A nanobody against dynein light chain Tctex-type 1

A tyrosine on one of the target's helices is the landmark of this site: in the starting model, two of the binder's loops meet at it. The target is dynein light chain Tctex-type 1 from Bdelloidea, and the binder is a 125-residue nanobody. All structures here are computed, and each effect on binding is a judgement of a modelled interface, with nothing measured.

Target sequence: MSVEHSHDLVNMECFDVTYTTDIIRKIVEDILNKNQFNSENIDKWSRQIVDSCQKSLSEIYNSFKTIITTMIIPKNDENIHIGNACLWDYQIDGSTIIKWENDSMYCVVSAFALSLSSTT

Starting nanobody: QVQLQESGGGLVQAGGSLRLSCTTSGFTYTPPALSWFRQAPGEEREFVGAINWPGSRLYYADSVKGRFTISRDNAKNTFYLQMNSLKTEDTAVYYCAALKRVSRYVFDPSEYDYWGQGTQVTVSS

The predicted pose of the binder on its target:
């Protein structure tokens, strides 16, 4: 057993920020990239994004609990800032925040995955 | 339709090197784990090594550690097995395999849903 990081050696069952971010970004692009902001479509787009992200992430992280949130906001001169804090197993659990935009809107997606595995 | 295709197998002398490629296609998202296995005649399929999508986590069987290296090229949907200091014991059919989920059991062939057809590596003395 190579022991540079003991948790890393025994377990590939962990959250990966880069991997998860790329999946979510592609989902958001597929749904929003060709659209202009429209307040009548926010509910539809939000549901599509959350459902698609949950479908992919629940399959990938099938031994984790996952939380997906999204915000779709029209662009104006004001910035939006979001933060989180998590007390968990930093080697296995994780989260990512994706800030996406086009000419007319921002979309923020937050994803969290917490391991349910107790046998490690 | 999901496909994994190995290439690069062949005949090589002991002490030599060979590089195998596995090209993936048809996945909705890149599999979170990709692995190499090998099977010698009359033996069960043996784990060689695994890599996660970004390449930040690697795991190798003890029998190949230090001699074999797994890497990937995301732009080409291809991952590689670089085999150095080859031994006659490395003679086998080499398979690439993919998991659509994260797993703590990447060494277990029963975990994998997707397999390539295999490529023969023969190491002569």
């Amino acid at each position: 057993m190579s022991v540079e990081h003991s948790h890393d050696l025994v377990n590939m069952e962990c959250f990966d920020v880069t991997y998860t971010t790329d999946i979510i970004r592609k989902i958001v692009e597929d749904i929003l990239n060709k659209n202009q902001f429209n307040s009548e479509n926010i509910d539809k787009w939000s549901r599509q994004i959350v459902d698609s992200c949950q479908k992919s992430l629940s399959e990938i992280y099938n031994s984790f609990k996952t939380i997906i949130t999204t915000m779709i906001i029209p662009k104006n001169d004001e910035n939006i800032h979001i933060g989180n804090a998590c007390l968990w197993d930093y080697q296995i659990d994780g989260s990512t925040i994706i800030k996406w935009e086009n000419d007319s809107m921002y979309c923020v997606v937050s994803a969290f995955a917490l391991s349910l595995s107790s046998t490690t | 339709q999901v496909q994994l295709q190995e290439s690069g197998g062949g005949l090589v002398q002991a002490g030599g090197s060979l590089r195998l490629s596995c090209t993936t296609s048809g996945f909705t998202y890149t599999p979170p784990a990709l692995s190499w296995f090998r099977q010698a005649p009359g033996e069960e399929r043996e784990f060689v090594g695994a890599i996660n999508w970004p390449g930040s986590r690697l795991y190798y069987a003890d029998s190949v550690k230090g001699r074999f290296t797994i890497s990937r090229d995301n732009a080409k949907n291809t991952f590689y097995l670089q085999m150095n200091s080859l031994k006659t014991e490395d003679t086998a059919v080499y398979y690439c395999a993919a998991l659509k989920r994260v797993s703590r059991y990447v060494f277990d062939p029963s975990e994998y849903d997707y397999w390539g057809q295999g490529t023969q590596v023969t190491v002569s003395s």

Residues are numbered sequentially along each chain, without an antibody scheme. The landmark tyrosine is target Y19, which meets binder T30 and P32 from CDR1 and W53 from CDR2. In CDR3, binder V102 rests against target E13 and Y61 and makes a backbone hydrogen bond with target I60. Target M12, a loop residue, touches binder A50, R57 and V106. Each candidate is made from the current lead, meaning the best design so far, which at first is this starting nanobody.

1. The swaps are W53Y and P54S, neighbours in CDR2. Judged against the starting design, this candidate's predicted hold on the target is firmer. The tryptophan lies against target T18, Y19 and D22; the tyrosine stays against T18 and Y19 and forms a hydrogen bond to D22, a natural pairing of hydroxyl and carboxylate. Serine only grazes target D16, where proline makes fuller contact. Elsewhere, binder Y29 moves its hydrogen bond from target E59 to S56, binder R57 and Y59 reach target N11 and D8, and binder K100 loses its salt bridge to target E59. This comparison alone cannot divide the credit. Both swaps are carried forward in the new lead.

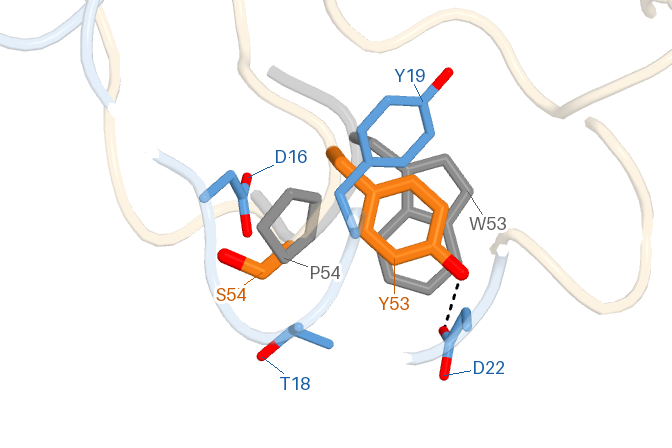
W53Y and P54S beside target D16, T18, Y19 and D22, with old side chains in gray, new ones in orange and target residues in blue. In every panel, a dashed line is a polar contact in that particular model; the text goes by what most predictions agree on, which may be fewer bonds.

2. The same positions change again, to give Y53L and S54I. With these in place, modelled binding is far weaker than for the current lead. Leucine keeps the contact with target Y19 but loses T18 and has no hydroxyl to offer D22. Isoleucine, like serine, hardly reaches target D16. The contacts point to position 53 as the likelier cause, though the swaps are not separated here. Neither is kept.

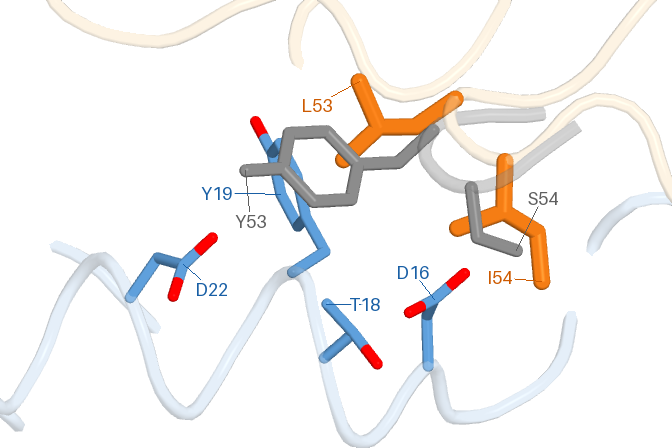
Y53L and S54I with target D16, T18, Y19 and D22.

3. This candidate carries Y53L alone. The thing to know about this swap is that it is predicted to weaken the interaction greatly. Again leucine touches only target Y19. The binder also shifts on the target, and its S103 loses a backbone hydrogen bond with target M12. Y53L is therefore sufficient for a large loss, probably because a short aliphatic side chain can neither span this helical patch nor satisfy its acidic edge. The lead keeps Y53.

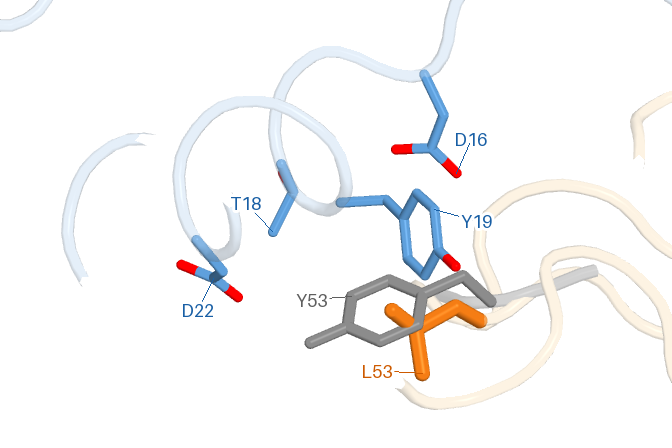
Y53L next to target D16, T18, Y19 and D22.

4. Here Y53L is paired with L58P, also in CDR2. As for this pair, the nanobody ends up binding far worse in the prediction. Position 53 once more gives up target T18 and the hydrogen bond to D22, while neither leucine nor proline at 58 has a lasting contact with the target. Proline can strain a backbone, but Y53L is so costly alone that no separate effect of L58P can be read. Both swaps are dropped.

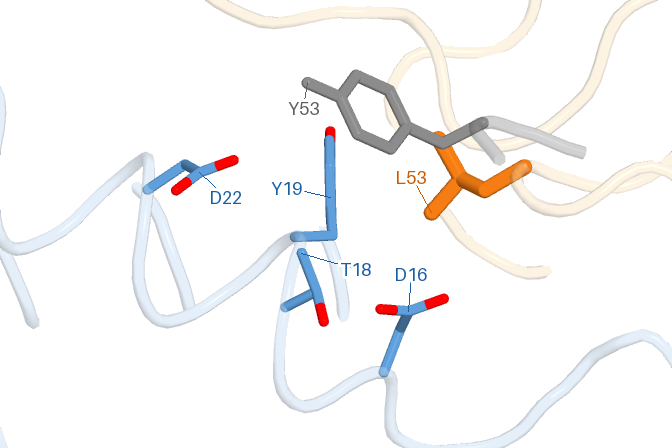
The Y53L swap with target D16, T18, Y19 and D22.

5. The swap is L58I. Compared with the current lead, the variant's computed hold is neither firmer nor looser. Neither isomer engages the target consistently, so moving the side chain's branch point presumably matters little. Binder R57 gains contact with target C14 and binder S103 loses its backbone bond to target M12, with no evident net effect. The lead stays as it is.

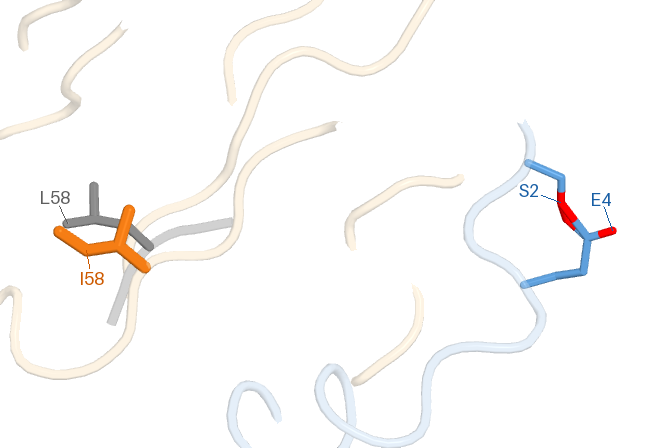
L58I shown with target S2 and E4.

6. In CDR3, the swap is V102L. With it in place, binding is expected to be weaker than for the current lead. Leucine preserves valine's contacts with target E13 and Y61 and the backbone bond to I60, so the local contacts do not explain the loss. Among the changes further away, binder R104 stops packing against target E13, and binder F107 leaves target L9. One possibility is that the longer side chain unsettles the rest of the loop. V102 stays.

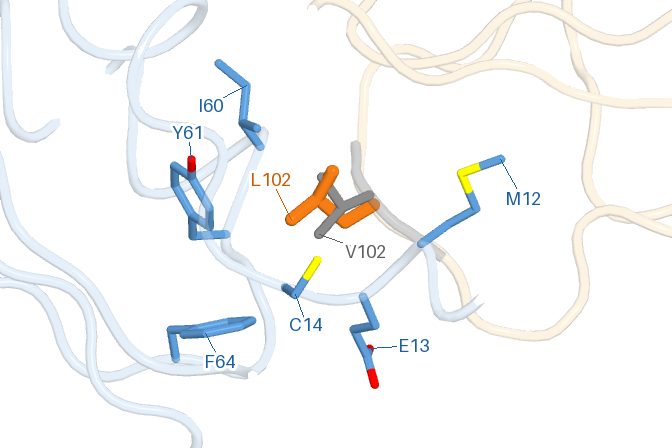
V102L among target M12, E13, C14, I60, Y61 and F64.

7. One residue earlier in CDR3 comes R101V. The point about this swap is that it weakens the modelled interaction. Arginine lies against target I60, whereas valine only brushes target E59, I60 and N62. Arginine has a long hydrocarbon stem as well as a charge, and the likely lesson is that reach matters here: a hydrophobic residue gains little if it stops short of its partner. The swap is not kept.

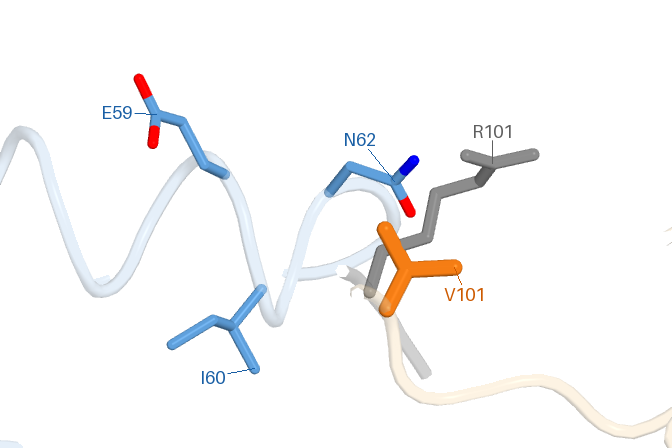
R101V near target E59, I60 and N62.

8. As for V102H, the nanobody is predicted to end up binding far worse. The variant cannot be placed reliably on the target, so there are no new contacts to interpret. Valine fits against target E13 and Y61 with its backbone bonded to I60, and histidine is both larger and more polar. Taken with V102L, this suggests that the position suits a compact nonpolar side chain. The lead retains valine.

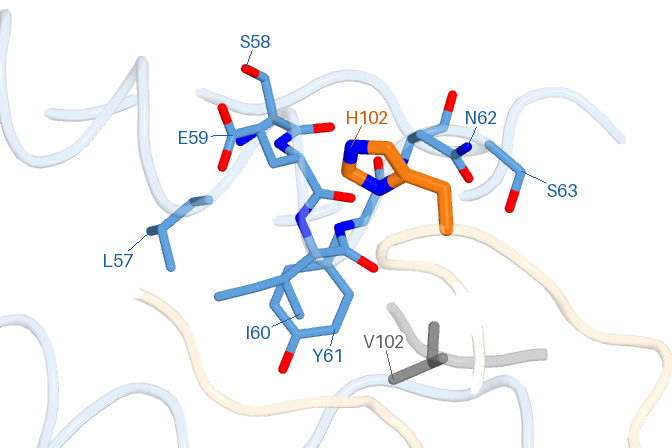
V102H laid onto the earlier design's pose, with target residues L57 through S63.

9. The swap Y53W restores the original tryptophan while leaving binder S54 in place. Judged against the current lead, its predicted hold is looser. Tryptophan covers target T18, Y19 and D22 but makes no hydrogen bond to D22, and binder Y29 turns its own hydrogen bond back from target S56 to E59. This isolates one part of the first candidate: with serine at 54, tyrosine is preferred at 53, plausibly for its hydroxyl. The loss is smaller than with leucine, which suggests that aromatic coverage also counts. Y53 remains.

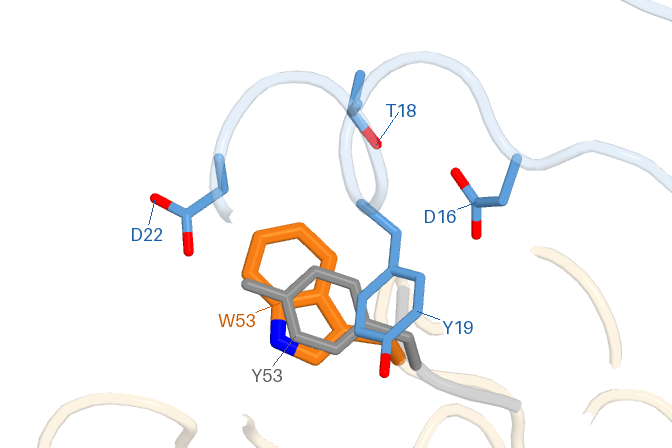
Y53W against target D16, T18, Y19 and D22.

10. With R104V in place in CDR3, computed binding is far weaker than for the current lead. Arginine stretches along target L9, V10 and E13 and forms a salt bridge with E13. Valine still touches E13, but it cannot pair with the charge and no longer reaches the two hydrophobic residues. This target loop seems to suit a long, positive side chain, although the swap removes length and charge together. R104 is retained.

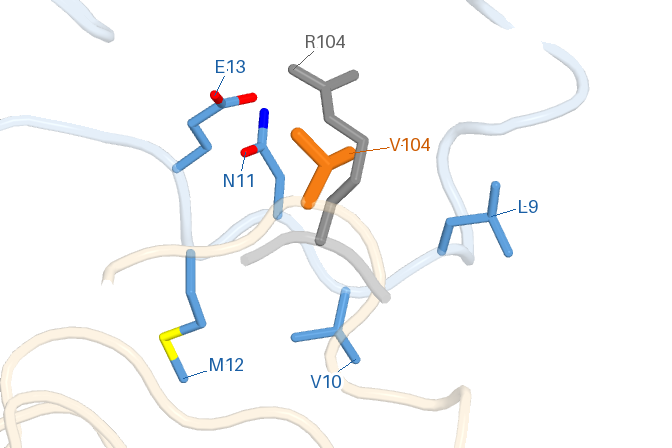
R104V beside target L9, V10, N11, M12 and E13.

11. This candidate combines Y29I in CDR1 with Y53E in CDR2. The thing to know about the pair is that it sharply weakens the predicted interaction. Isoleucine keeps binder Y29's contacts with target I23 and S56 but loses the hydrogen bond to S56. Glutamate at 53 keeps target Y19, loses T18, and puts a negative charge near D22 where there was a hydrogen bond. The binder also moves on the target. Repulsion is a reasonable suspect, but neither swap is tested alone, and neither is kept.

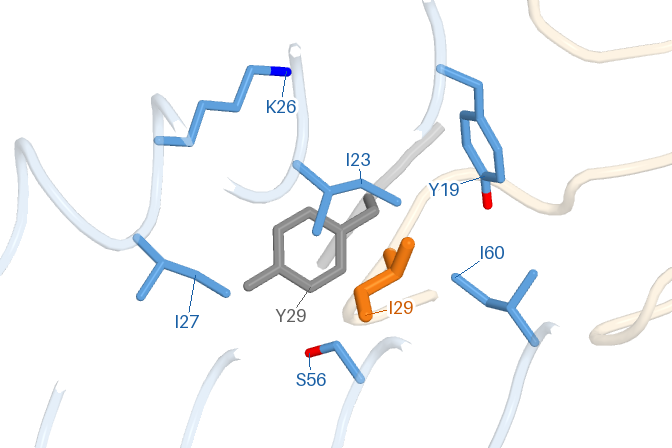
The Y29I swap with target Y19, I23, K26, I27, S56 and I60.

12. As for R57W in CDR2, the nanobody ends up binding worse in the model. Arginine contacts target N11, while tryptophan contacts both N11 and M12. Binder Y59 trades target D8 for V10, and binder F107 loses target L9. These changes give no clear explanation, though removing a positive charge near an acidic stretch of the target may contribute. The lead keeps R57.

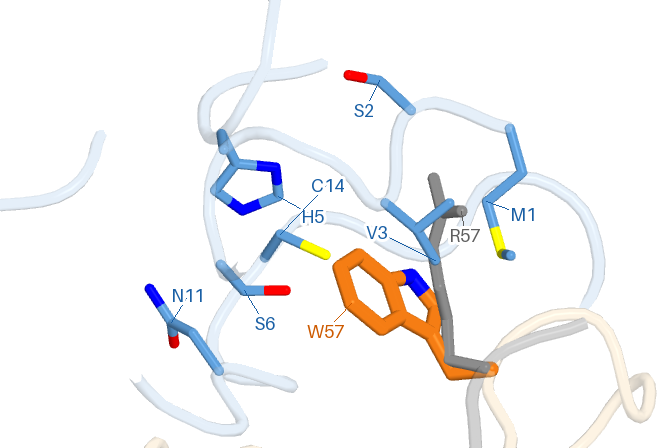
R57W with target N11, C14 and residues near the target's N terminus.

13. In CDR1, the swap is T30S. Set against the current lead, this variant's modelled hold is firmer. Both residues hydrogen bond to target Y19 through their backbone, so the direct contact is unchanged. The differences lie elsewhere: binder S54 now bonds to target D16 through backbone and side chain, and binder R57 meets target M12, while contacts with target D8 and L9 are lost. Removing a methyl group may let the neighbouring loops settle differently, but that link is an inference. T30S joins W53Y and P54S in the new lead.

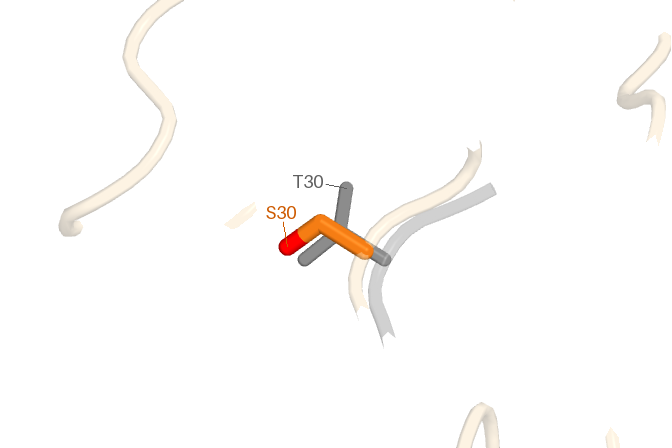
T30S, with no target residue close enough to be drawn.

14. With Y53R in place, predicted binding is far weaker than for the current lead. In the lead, the tyrosine lies across target T18, Y19 and D22 and hydrogen bonds to D22. Arginine could in principle pair with that aspartate, but no dependable arrangement of the complex emerges, so contacts cannot explain the result. Opposite charge is apparently no substitute for a ring bearing a hydroxyl. The swap is dropped.

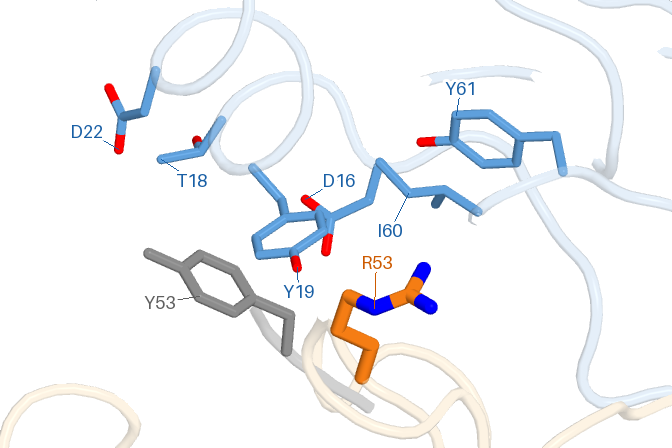
Y53R with target D16, T18, Y19, D22, I60 and Y61.

15. L58I is tried again, now on the lead that carries S30. What matters about this swap is that it leaves the computed interaction essentially alone. Leucine and isoleucine both just skim target M12, and binder R104's loss of packing against target E13 brings no clear penalty. The two isomers thus look interchangeable in both backgrounds. The lead keeps L58.

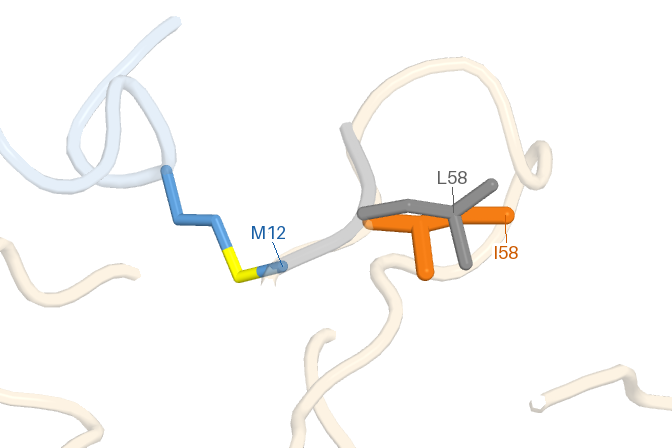
L58I near target M12.

16. As for A33I in CDR1, the nanobody is predicted to end up binding better. Alanine scarcely reaches target M12, whereas isoleucine sits against it. Methionine's flexible, nonpolar side chain is a good partner for a branched hydrocarbon, and the larger residue probably fills space that alanine leaves open. Binder Y59 gives up its contacts with target N11 and M12, apparently at a tolerable cost. A33I is carried forward in the new lead.

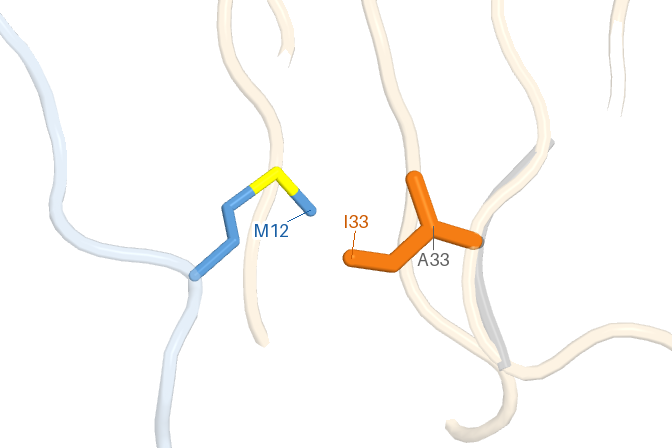
A33I beside target M12.

17. In CDR3, the swap is F107T. Judged against the current lead, the variant's expected hold is neither firmer nor looser. Although binder F107 touches target L9 in an earlier lead, it has no persistent contact in this one, and threonine makes none either. That probably explains why so large a chemical change has so little effect. The swap is not adopted.

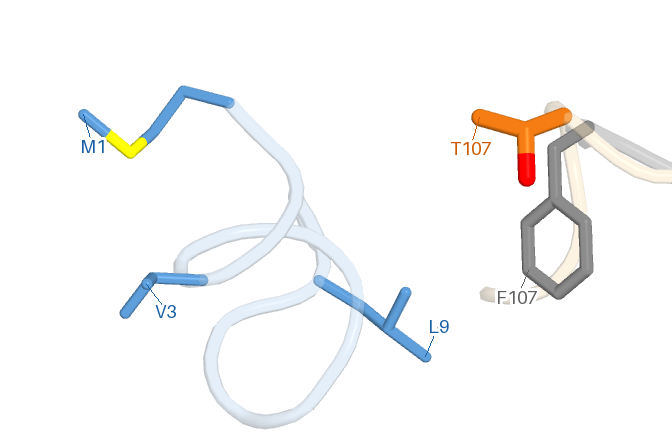
F107T shown with target M1, V3 and L9.

The best design overall is candidate 16, which carries T30S, A33I, W53Y and P54S. It is predicted to bind far better than the starting nanobody, and its interface is modelled with confidence.

Final nanobody: QVQLQESGGGLVQAGGSLRLSCTTSGFTYSPPILSWFRQAPGEEREFVGAINYSGSRLYYADSVKGRFTISRDNAKNTFYLQMNSLKTEDTAVYYCAALKRVSRYVFDPSEYDYWGQGTQVTVSS

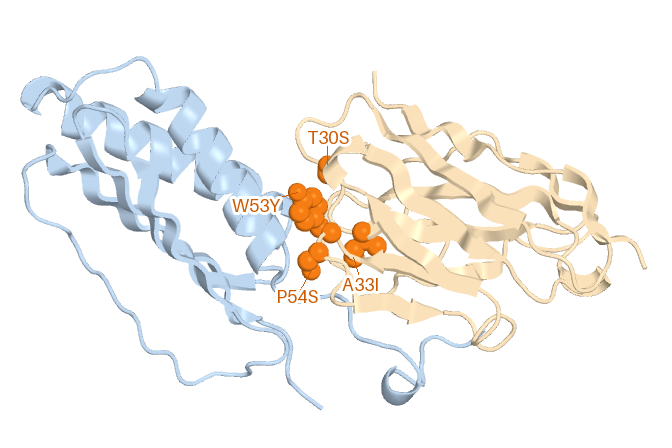
The whole final complex, with the target in pale blue, the binder in pale orange and the side chains from T30S, A33I, W53Y and P54S as orange spheres.

What does this target want from a binder? At the helical patch formed by target T18, Y19 and D22, the predictions favor tyrosine at binder position 53, which supplies both an aromatic face and a hydrogen bond. They also favor serine at binder 30, whose benefit appears indirect, and isoleucine at binder 33, which joins binder A50, R57 and V106 around target M12. Binder S54 hydrogen bonds to target D16 in the final model, and binder Y29 lies against target I23, K26 and S56, but neither position is tested alone.

In CDR3, the predictions favor a long side chain at 101 to reach target I60, a compact valine at 102 against target E13 and Y61, and arginine at 104 to pair with target E13. They argue most strongly against leucine or arginine at binder 53, histidine at 102 and valine at 104, and glutamate at 53 is suspect too. Tryptophan at 53 or 57, valine at 101 and leucine at 102 carry smaller but clear predicted costs. Binder positions 58 and 107 lie at the margin of the interface, where L58I and F107T make little computed difference.